Biochemist: This site mixes exposed nonpolar side chains with acidic and basic patches, so a binder has to cover greasy surface while accommodating both kinds of charge. The target is a RelE/ParE family toxin from a type II toxin-antitoxin system of Enterobacterales, and the binder is an antibody Fv.

Target: MFLVIRISWEEIAQTDREQIYLYFFERAGLLLADTMDTKFSEMAELLKVSPYAGIKARNSPDERYRKLVVPHFPFIMLYRYDEDIENIKILRILHISLSPSACEGLFLYIDVVTVWTFLF

Starting Fv: VH: EVQLVQSGAEVKKPGSSVKVSCKASGGTFNKYSFSWVRQAPGQGLEWMGAIIPKYGTANYAQKFQGRVTITADESTSTAYMELSSLRSEDTAVYYCARSRQYQIYFEYWGQGTLVTVSS VL: NFMLTQPHSVSESPGKTVTISCTRSSGDNGQLIVQWYQQRPGSAPTTVIYENDERPSGVPDRFSGSIDSSSNSASLTISGLKTEDEADYYCQSYDYSTNHIVFGGGTKLTVL

The predicted pose of the binder on its target:
């Protein structure tokens, strides 16, 4: 039995995920909200076997911080890959229209509720 | 300093096998994966397969499945590629290339090993 | 596996700018991530661009890379062309469904 890369979600990322679900449920209904939320789970599972499926986040503290564009939806998943301990932490789910500076600046402790309120 | 040093050129007859070595220096051997890429004269680069030495798992391009074996020896920091049932169209320069484990691109390349298959 | 298509050759004069294209064969729904390798005659390849637009240490900033998602393609741009840039250039990507490395067919750059 092989231990594969472990994945966990920051509390803030879970909040991002819940806010996205609510937004799309209210505006487009259950099917789209469920499909999108399932896609986030699928992308997280992809990272467990392909941690370099995202590219490095610019202006981040170091090379461990990466961003993954979610196919068919306007979202980026920000994550950190700790190669030495084979661990991934999902940090945020952000709308792709955020400037690269704003996305990367979220490593500087921008409140997740403020960001989503601004974008939605 | 990272170096990938490959074994010397070989001349082989059709139907035989060749085993090329790639000795890696720089870094911890088991933190990397090693690919083998060949290039026939005047042709492009062709990926043959890769190994993740930490897990001993190898993955082969479909074209070479059944003829290629890629292995690694941590104690000597060396990756190997063996190609069997050689044909004249297997005449090529064979490169090893290194990436960090799970990376999808190569950071370093070996110098290449010419394998000539002729009667 | 998908295919990566490159022009067979390109040429341009010293001091000018050249762009080499790399087009993925499927309208794949995943992010296209492309690397570029330079191979001078008689030499092993070297990496000039990785992760679409990153340059390894020692690669001059006149080498740049870009992605056009709408056309499912990547471009390598070399500005201020020098005669030493004359080489073969290969794009490379990854097929997550097979876990295979995929190379383009290569482009011969001639600096006239």
């Amino acid at each position: 039995m092989f231990l594969v890369i472990r994945i966990s979600w920051e509390e803030i990322a879970q909040t991002d995920r819940e806010q996205i679900y609510l937004y799309f449920f209210e505006r487009a209904g259950l099917l789209l909200a469920d499909t999108m939320d399932t896609k986030f789970s699928e992308m997280a599972e992809l990272l467990k076997v392909s941690p370099y499926a995202g590219i490095k986040a610019r202006n981040s503290p170091d090379e461990r911080y990466r961003k993954l564009v979610v196919p068919h939806f306007p979202f980026i998943m920000l994550y950190r890959y700790d190669e030495d301990i084979e661990n991934i932490k999902i940090l945020r789910i952000l709308h792709i229209s955020l400037s690269p500076s704003a996305c990367e600046g979220l490593f500087l402790y921008i409140d997740v509720v403020t960001v989503w309120t601004f974008l939605f | 300093e990272v170096q990938l040093v490959q074994s010397g050129a070989e001349v082989k007859k059709p139907g035989s096998s060749v085993k090329v070595s790639c000795k890696a220096s720089g870094g911890t051997f088991n933190k990397y994966s090693f690919s083998w890429v060949r290039q026939a004269p005047g042709q492009g680069l062709e990926w043959m397969g890769a190994i993740i030495p930490k897990y001993g798992t190898a993955n082969y391009a479909q074209k070479f499945q059944g003829r290629v074996t890629i292995t690694a020896d941590e104690s000597t920091s060396t990756a190997y590629m063996e190609l069997s049932s050689l044909r004249s169209e297997d005449t090529a320069v064979y490169y090893c290339a290194r990436s960090r484990q799970y990376q999808i691109y190569f950071e370093y390349w070996g110098q290449g090993t010419l394998v000539t298959v002729s009667s | 596996n998908f295919m990566l298509t490159q022009p067979h050759s390109v040429s341009e004069s010293p001091g000018k700018t050249v762009t080499i294209s790399c087009t993925r064969s499927s309208g794949d729904n995943g992010q296209l991530i492309v690397q570029w390798y330079q191979q001078r005659p008689g030499s092993a390849p070297t990496t000039v661009i990785y992760e679409n637009d990153e340059r390894p240490s020692g690669v001059p900033d006149r080498f740049s890379g870009s992605i056009d998602s709408s056309s499912n393609s990547a471009s390598l741009t070399i500005s201020g062309l020098k005669t030493e840039d004359e080489a073969d250039y290969y794009c490379q990507s990854y097929d997550y469904s097979t876990n295979h490395i995929v190379f383009g067919g290569g482009t011969k750059l001639t600096v006239l």

How do they meet?

Structural biologist: The structures are models, so every effect on binding is a prediction too. Numbering runs sequentially along each chain, without an antibody scheme. The heavy chain faces target I5, P51 and Y52 and the acidic E83, D84 and E86. The light chain covers target A53, I55 and V69 and pairs with R58 and R66.

Biochemist: What does heavy-chain F106->L do?

Structural biologist: It is predicted to destabilize the complex severely. This CDR-H3 phenylalanine has no persistent target contact, yet the mutant cannot be placed reliably. The ring may support the loop from within, but the contacts offer no explanation.

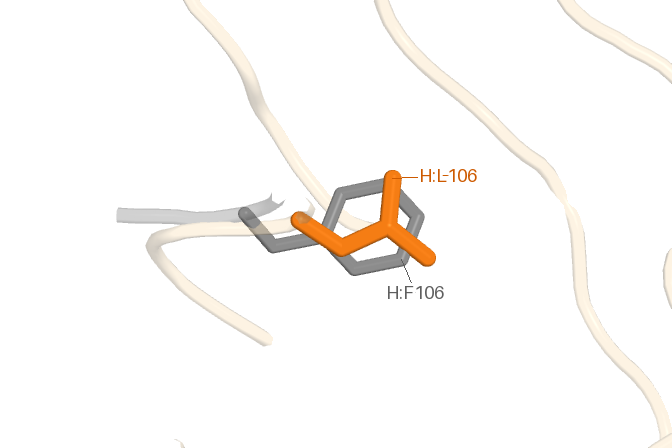
Heavy-chain F106->L is shown with the old side chain gray and the new orange; target residues, blue in close-ups, are too distant to appear here. These views use one predicted model apiece and draw its polar contacts as dashes; the text goes by what most predictions agree on, which may be fewer bonds.

Biochemist: What about heavy-chain Y102->E with light-chain D53->Q and Y96->V?

Structural biologist: That mutant is computed to be highly unfavorable. Originally, heavy-chain Y102 lies against target I5, P51 and Y52, light-chain D53 pairs with target R58, and light-chain Y96 covers target S50 and A53. Afterward, no dependable binding mode emerges. Losing two rings and a salt bridge could explain that, though their shares are unknown.

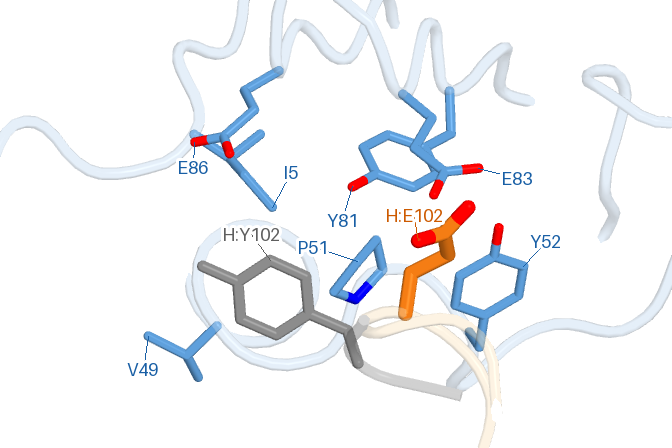
Heavy-chain Y102->E is superimposed on the earlier pose beside target I5, P51 and Y52.

Biochemist: And heavy-chain Q103->L with light-chain N29->K and D53->L?

Structural biologist: These are predicted to destabilize the complex greatly, so the starting design stays. There, heavy-chain Q103 rests on target Y52, light-chain N29 grazes target P71, and light-chain D53 makes a salt bridge that leucine cannot. The mutant's placement is too uncertain to describe new contacts.

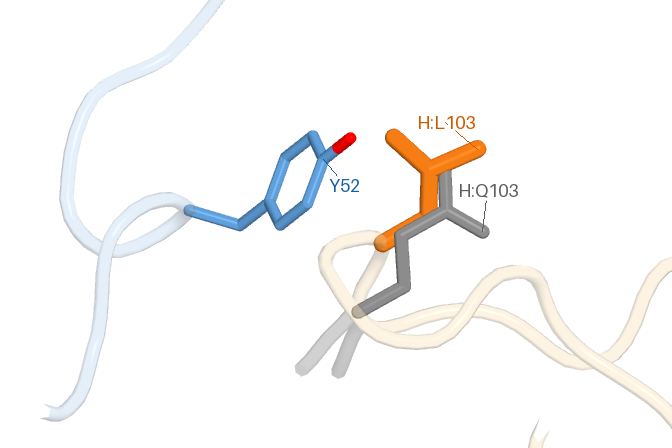
Heavy-chain Q103->L is overlaid on the earlier pose next to target Y52.

Biochemist: How do heavy-chain Y55->H and I104->P fare with light-chain Y94->E?

Structural biologist: Together they are computed to be favorable, and all three carry forward. In CDR-H2, histidine keeps tyrosine's hydrogen bond to target E86 while its packing shifts from target F2 to V4. The proline, like the isoleucine, only brushes target Y52, and the glutamate just reaches target S50. Elsewhere, light-chain I33 gains contact with target A53 and light-chain N99 hydrogen-bonds to target S50, while light-chain E51 loses its packing against target I55. Proline might stiffen CDR-H3, but no single substitution can take the credit.

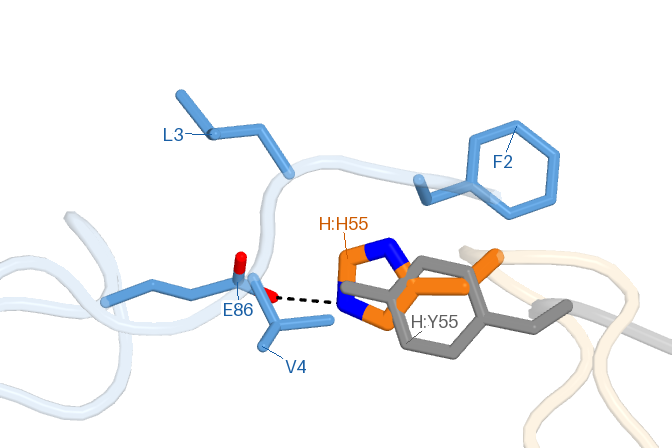
Heavy-chain Y55->H appears with target F2, L3, V4 and E86.

Biochemist: What happens with heavy-chain Q101->A?

Structural biologist: It is predicted to stabilize the complex and joins the best design so far. This CDR-H3 glutamine hydrogen-bonds to target E86 in the starting design, but by now only skims Y52, Y81, E83 and E86. Alanine still skims the two tyrosines. Meanwhile, heavy-chain H55 moves from target V4 to L3, heavy-chain T57 joins it there, and heavy-chain N59 meets target F2. Trimming an underused polar side chain may let CDR-H2 settle against the target's N-terminus.

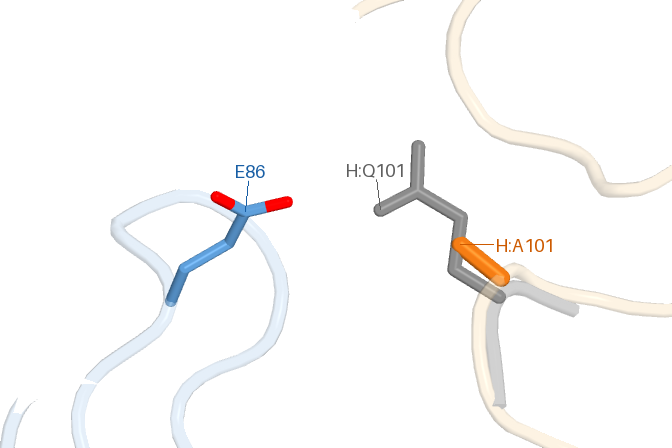
Heavy-chain Q101->A is shown near target E86.

Biochemist: Suppose heavy-chain N59->H comes with light-chain S97->V?

Structural biologist: The pair is computed to be unfavorable. The asparagine hydrogen-bonds to the target M1 backbone and leans on F2, whereas histidine merely grazes M1. Valine loses serine's faint contact with that methionine. Heavy-chain H55 and T57 also leave target L3, suggesting a poorer fit along the N-terminus.

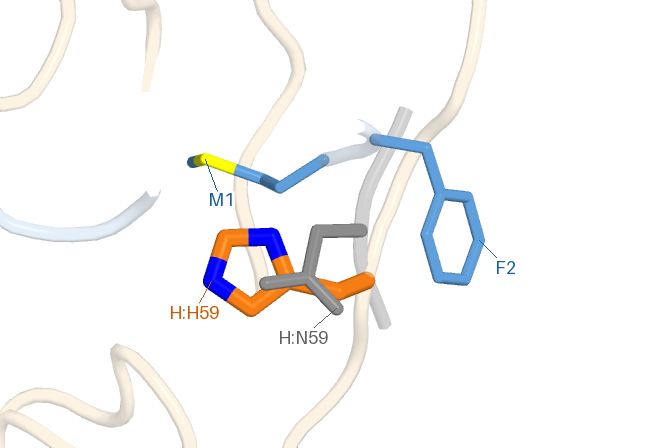
Heavy-chain N59->H is drawn beside target M1 and F2.

Biochemist: What of heavy-chain T57->S with light-chain Y96->H?

Structural biologist: Predicted stability is essentially unchanged, and neither is kept. Serine contacts target F2 where threonine contacts L3. In CDR-L3, histidine retains tyrosine's packing against target L46 and A53 but loses S50, so a smaller ring may do much the same job.

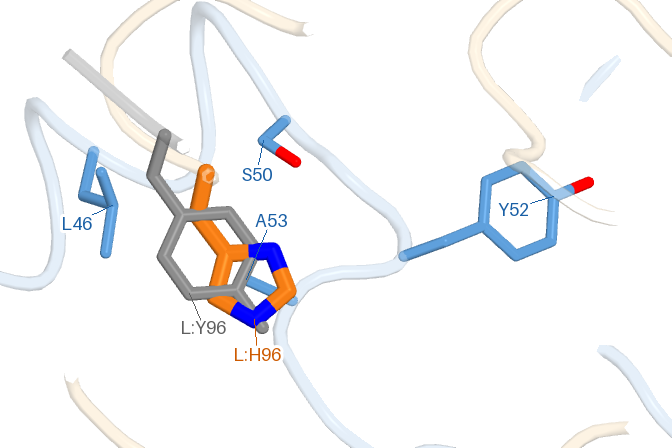
Light-chain Y96->H appears among target L46, S50, Y52 and A53.

Biochemist: And light-chain I33->W alone?

Structural biologist: That is predicted to destabilize the complex sharply. This CDR-L1 isoleucine fits against target A53, G54 and I55. Tryptophan makes only glancing contacts with target Y52, A53, G54 and R66, and light-chain Q31 loses its packing against target V69. The indole is probably too bulky to let the loop lie close.

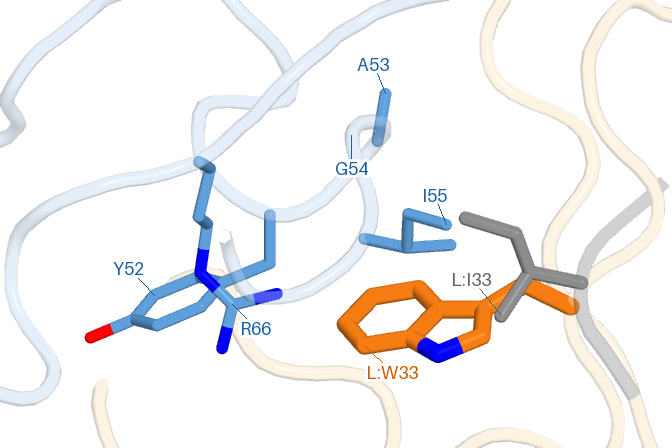
Light-chain I33->W is shown with target A53, G54, I55 and R66.

Biochemist: How about heavy-chain K54->R with light-chain Y96->S and N99->H?

Structural biologist: This combination is computed to be unfavorable. Arginine preserves lysine's salt bridge to target E86, but serine gives up tyrosine's packing against target L46, S50 and A53. Histidine keeps asparagine's hydrogen bond to the target V49 backbone while losing those to F2 and S50. Gains elsewhere, including a hydrogen bond from light-chain Y50 to target E63, apparently fail to compensate.

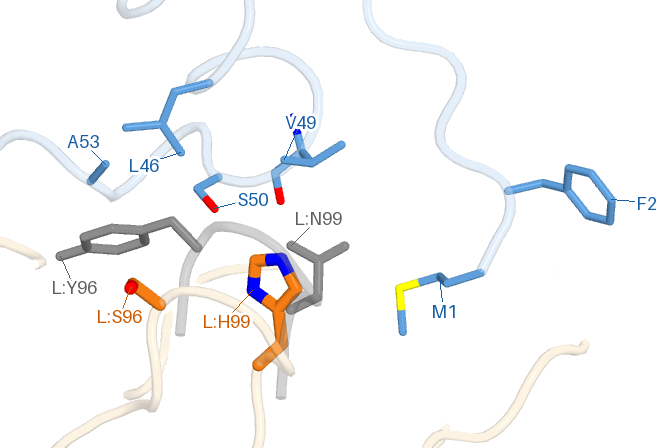
Light-chain N99->H and Y96->S are drawn with target F2, L46, V49, S50 and A53.

Biochemist: What follows from heavy-chain K54->I and H55->R?

Structural biologist: They are predicted to destabilize the complex strongly. Lysine and histidine both engage target E86, through a salt bridge and a hydrogen bond. Isoleucine only brushes the target's first residues, and arginine bonds to the target L3 backbone instead. The bridge from heavy-chain K31 to target D84 also disappears. Leaving the acidic patch with fewer partners is a plausible cause.

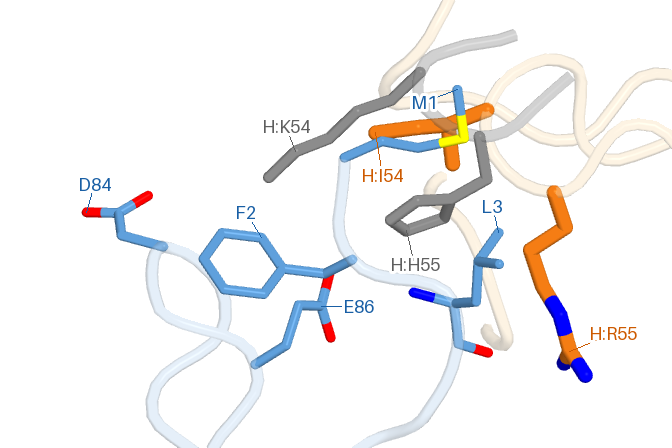
Heavy-chain H55->R and K54->I appear with target M1, F2, L3, D84 and E86.

Biochemist: And heavy-chain R100->Q with light-chain Y50->F?

Structural biologist: The computed effect is unfavorable. The CDR-H3 arginine forms a salt bridge with target E83, which neutral glutamine hardly reaches. The framework tyrosine's marginal contact with target K56 vanishes too. The lost charge pair seems the likelier cause, though the substitutions are not separated.

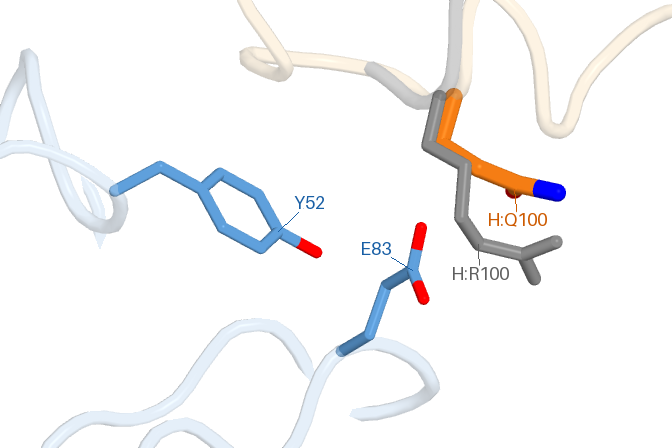
Heavy-chain R100->Q is shown beside target Y52 and E83.

Biochemist: What do light-chain G30->L and E54->D do?

Structural biologist: They are predicted to stabilize the complex, and both enter the best design so far. Glycine scarcely meets target P71, whereas leucine lays a nonpolar side chain against its ring. In CDR-L2, the shorter acid switches its salt bridge from target R58 to K56. Light-chain Y96 gains a hydrogen bond to the target Y52 backbone, although some packing against target F2 and G54 is lost. Either substitution, or both, could supply the benefit.

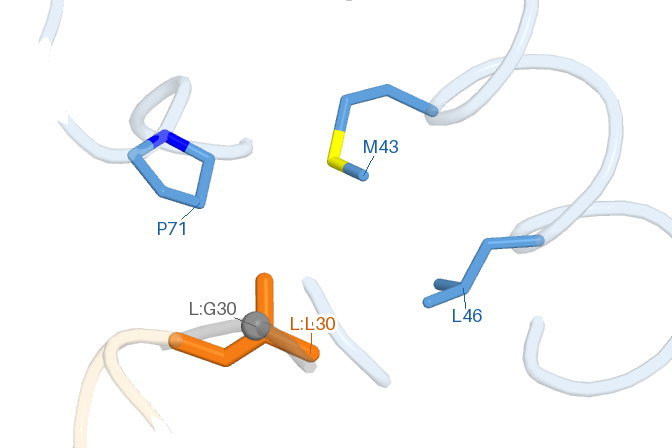
Light-chain G30->L is drawn with target M43, L46 and P71.

Biochemist: How does heavy-chain Y102->F compare?

Structural biologist: It is computed to be about neutral, so tyrosine stays. Phenylalanine keeps the packing against target I5, P51 and Y52 and adds V49. That suggests the ring matters more than the hydroxyl.

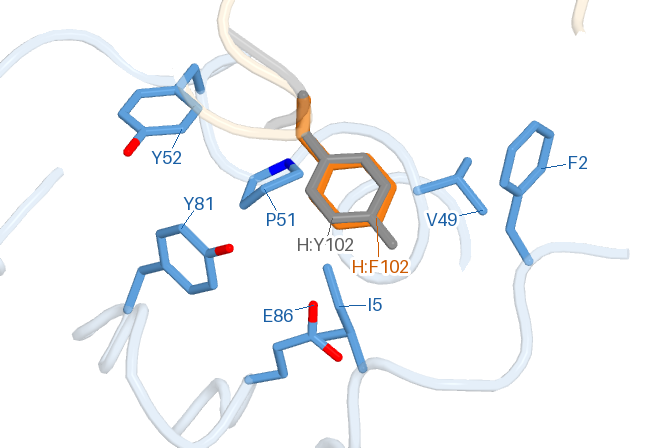
Heavy-chain Y102->F appears among target I5, V49, P51 and Y52.

Biochemist: And light-chain N29->M?

Structural biologist: This substitution is computed to be strongly unfavorable. The CDR-L1 asparagine now rests against target H72 and hydrogen-bonds to it, while methionine finds no lasting contact. Light-chain L30 and I33 lose their packing against target P71 and I55, respectively, and heavy-chain Y102 loses target Y52. Despite some gains elsewhere, this suggests the short amide helps position the wider interface.

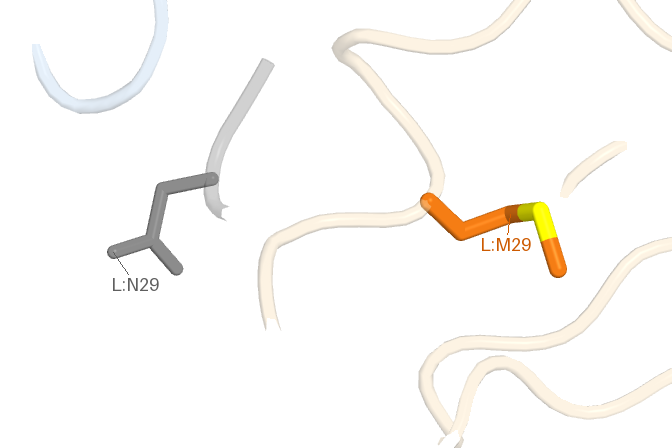
Light-chain N29->M is shown with the old binder overlaid on the new pose and no target residue near enough to draw.

Biochemist: Which design comes out best overall?

Structural biologist: The one carrying heavy-chain Y55->H, Q101->A and I104->P with light-chain G30->L, E54->D and Y94->E. It is computed to be far more favorable than the start, with a confidently modeled interface.

Final Fv: VH: EVQLVQSGAEVKKPGSSVKVSCKASGGTFNKYSFSWVRQAPGQGLEWMGAIIPKHGTANYAQKFQGRVTITADESTSTAYMELSSLRSEDTAVYYCARSRAYQPYFEYWGQGTLVTVSS VL: NFMLTQPHSVSESPGKTVTISCTRSSGDNLQLIVQWYQQRPGSAPTTVIYENDDRPSGVPDRFSGSIDSSSNSASLTISGLKTEDEADYYCQSEDYSTNHIVFGGGTKLTVL

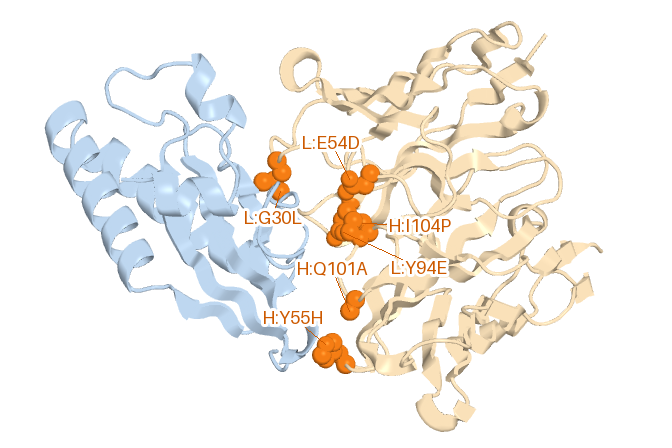
The whole final complex shows the target in pale blue and the binder in pale orange, with side chains that differ from the start as orange spheres.

Biochemist: So what does this target want from a binder?

Structural biologist: The predictions favor an aromatic ring at heavy-chain 102 against target I5, P51 and Y52, and probably another at light-chain 96 over target A53. They favor aliphatic side chains in CDR-L1, with light-chain I33 on target A53 and I55 and, less certainly, light-chain L30 on target P71. Beside these, light-chain N29 supplies a short hydrogen-bonding amide for target H72, while heavy-chain 101 does better as a small alanine.

Around that packing, the favored design matches polar partners: heavy-chain K54 and H55 with target E86, heavy-chain R100 with target E83, light-chain E51 and D54 with target R66 and K56, and light-chain N99 with target S50. Support for these comes from contacts and combined substitutions, so their individual worth is less clear.

The predictions argue against stripping those charge pairs, crowding light-chain 33 with tryptophan, replacing light-chain N29 with a long side chain, or trading heavy-chain F106 for leucine, even though that ring makes no lasting contact with the target.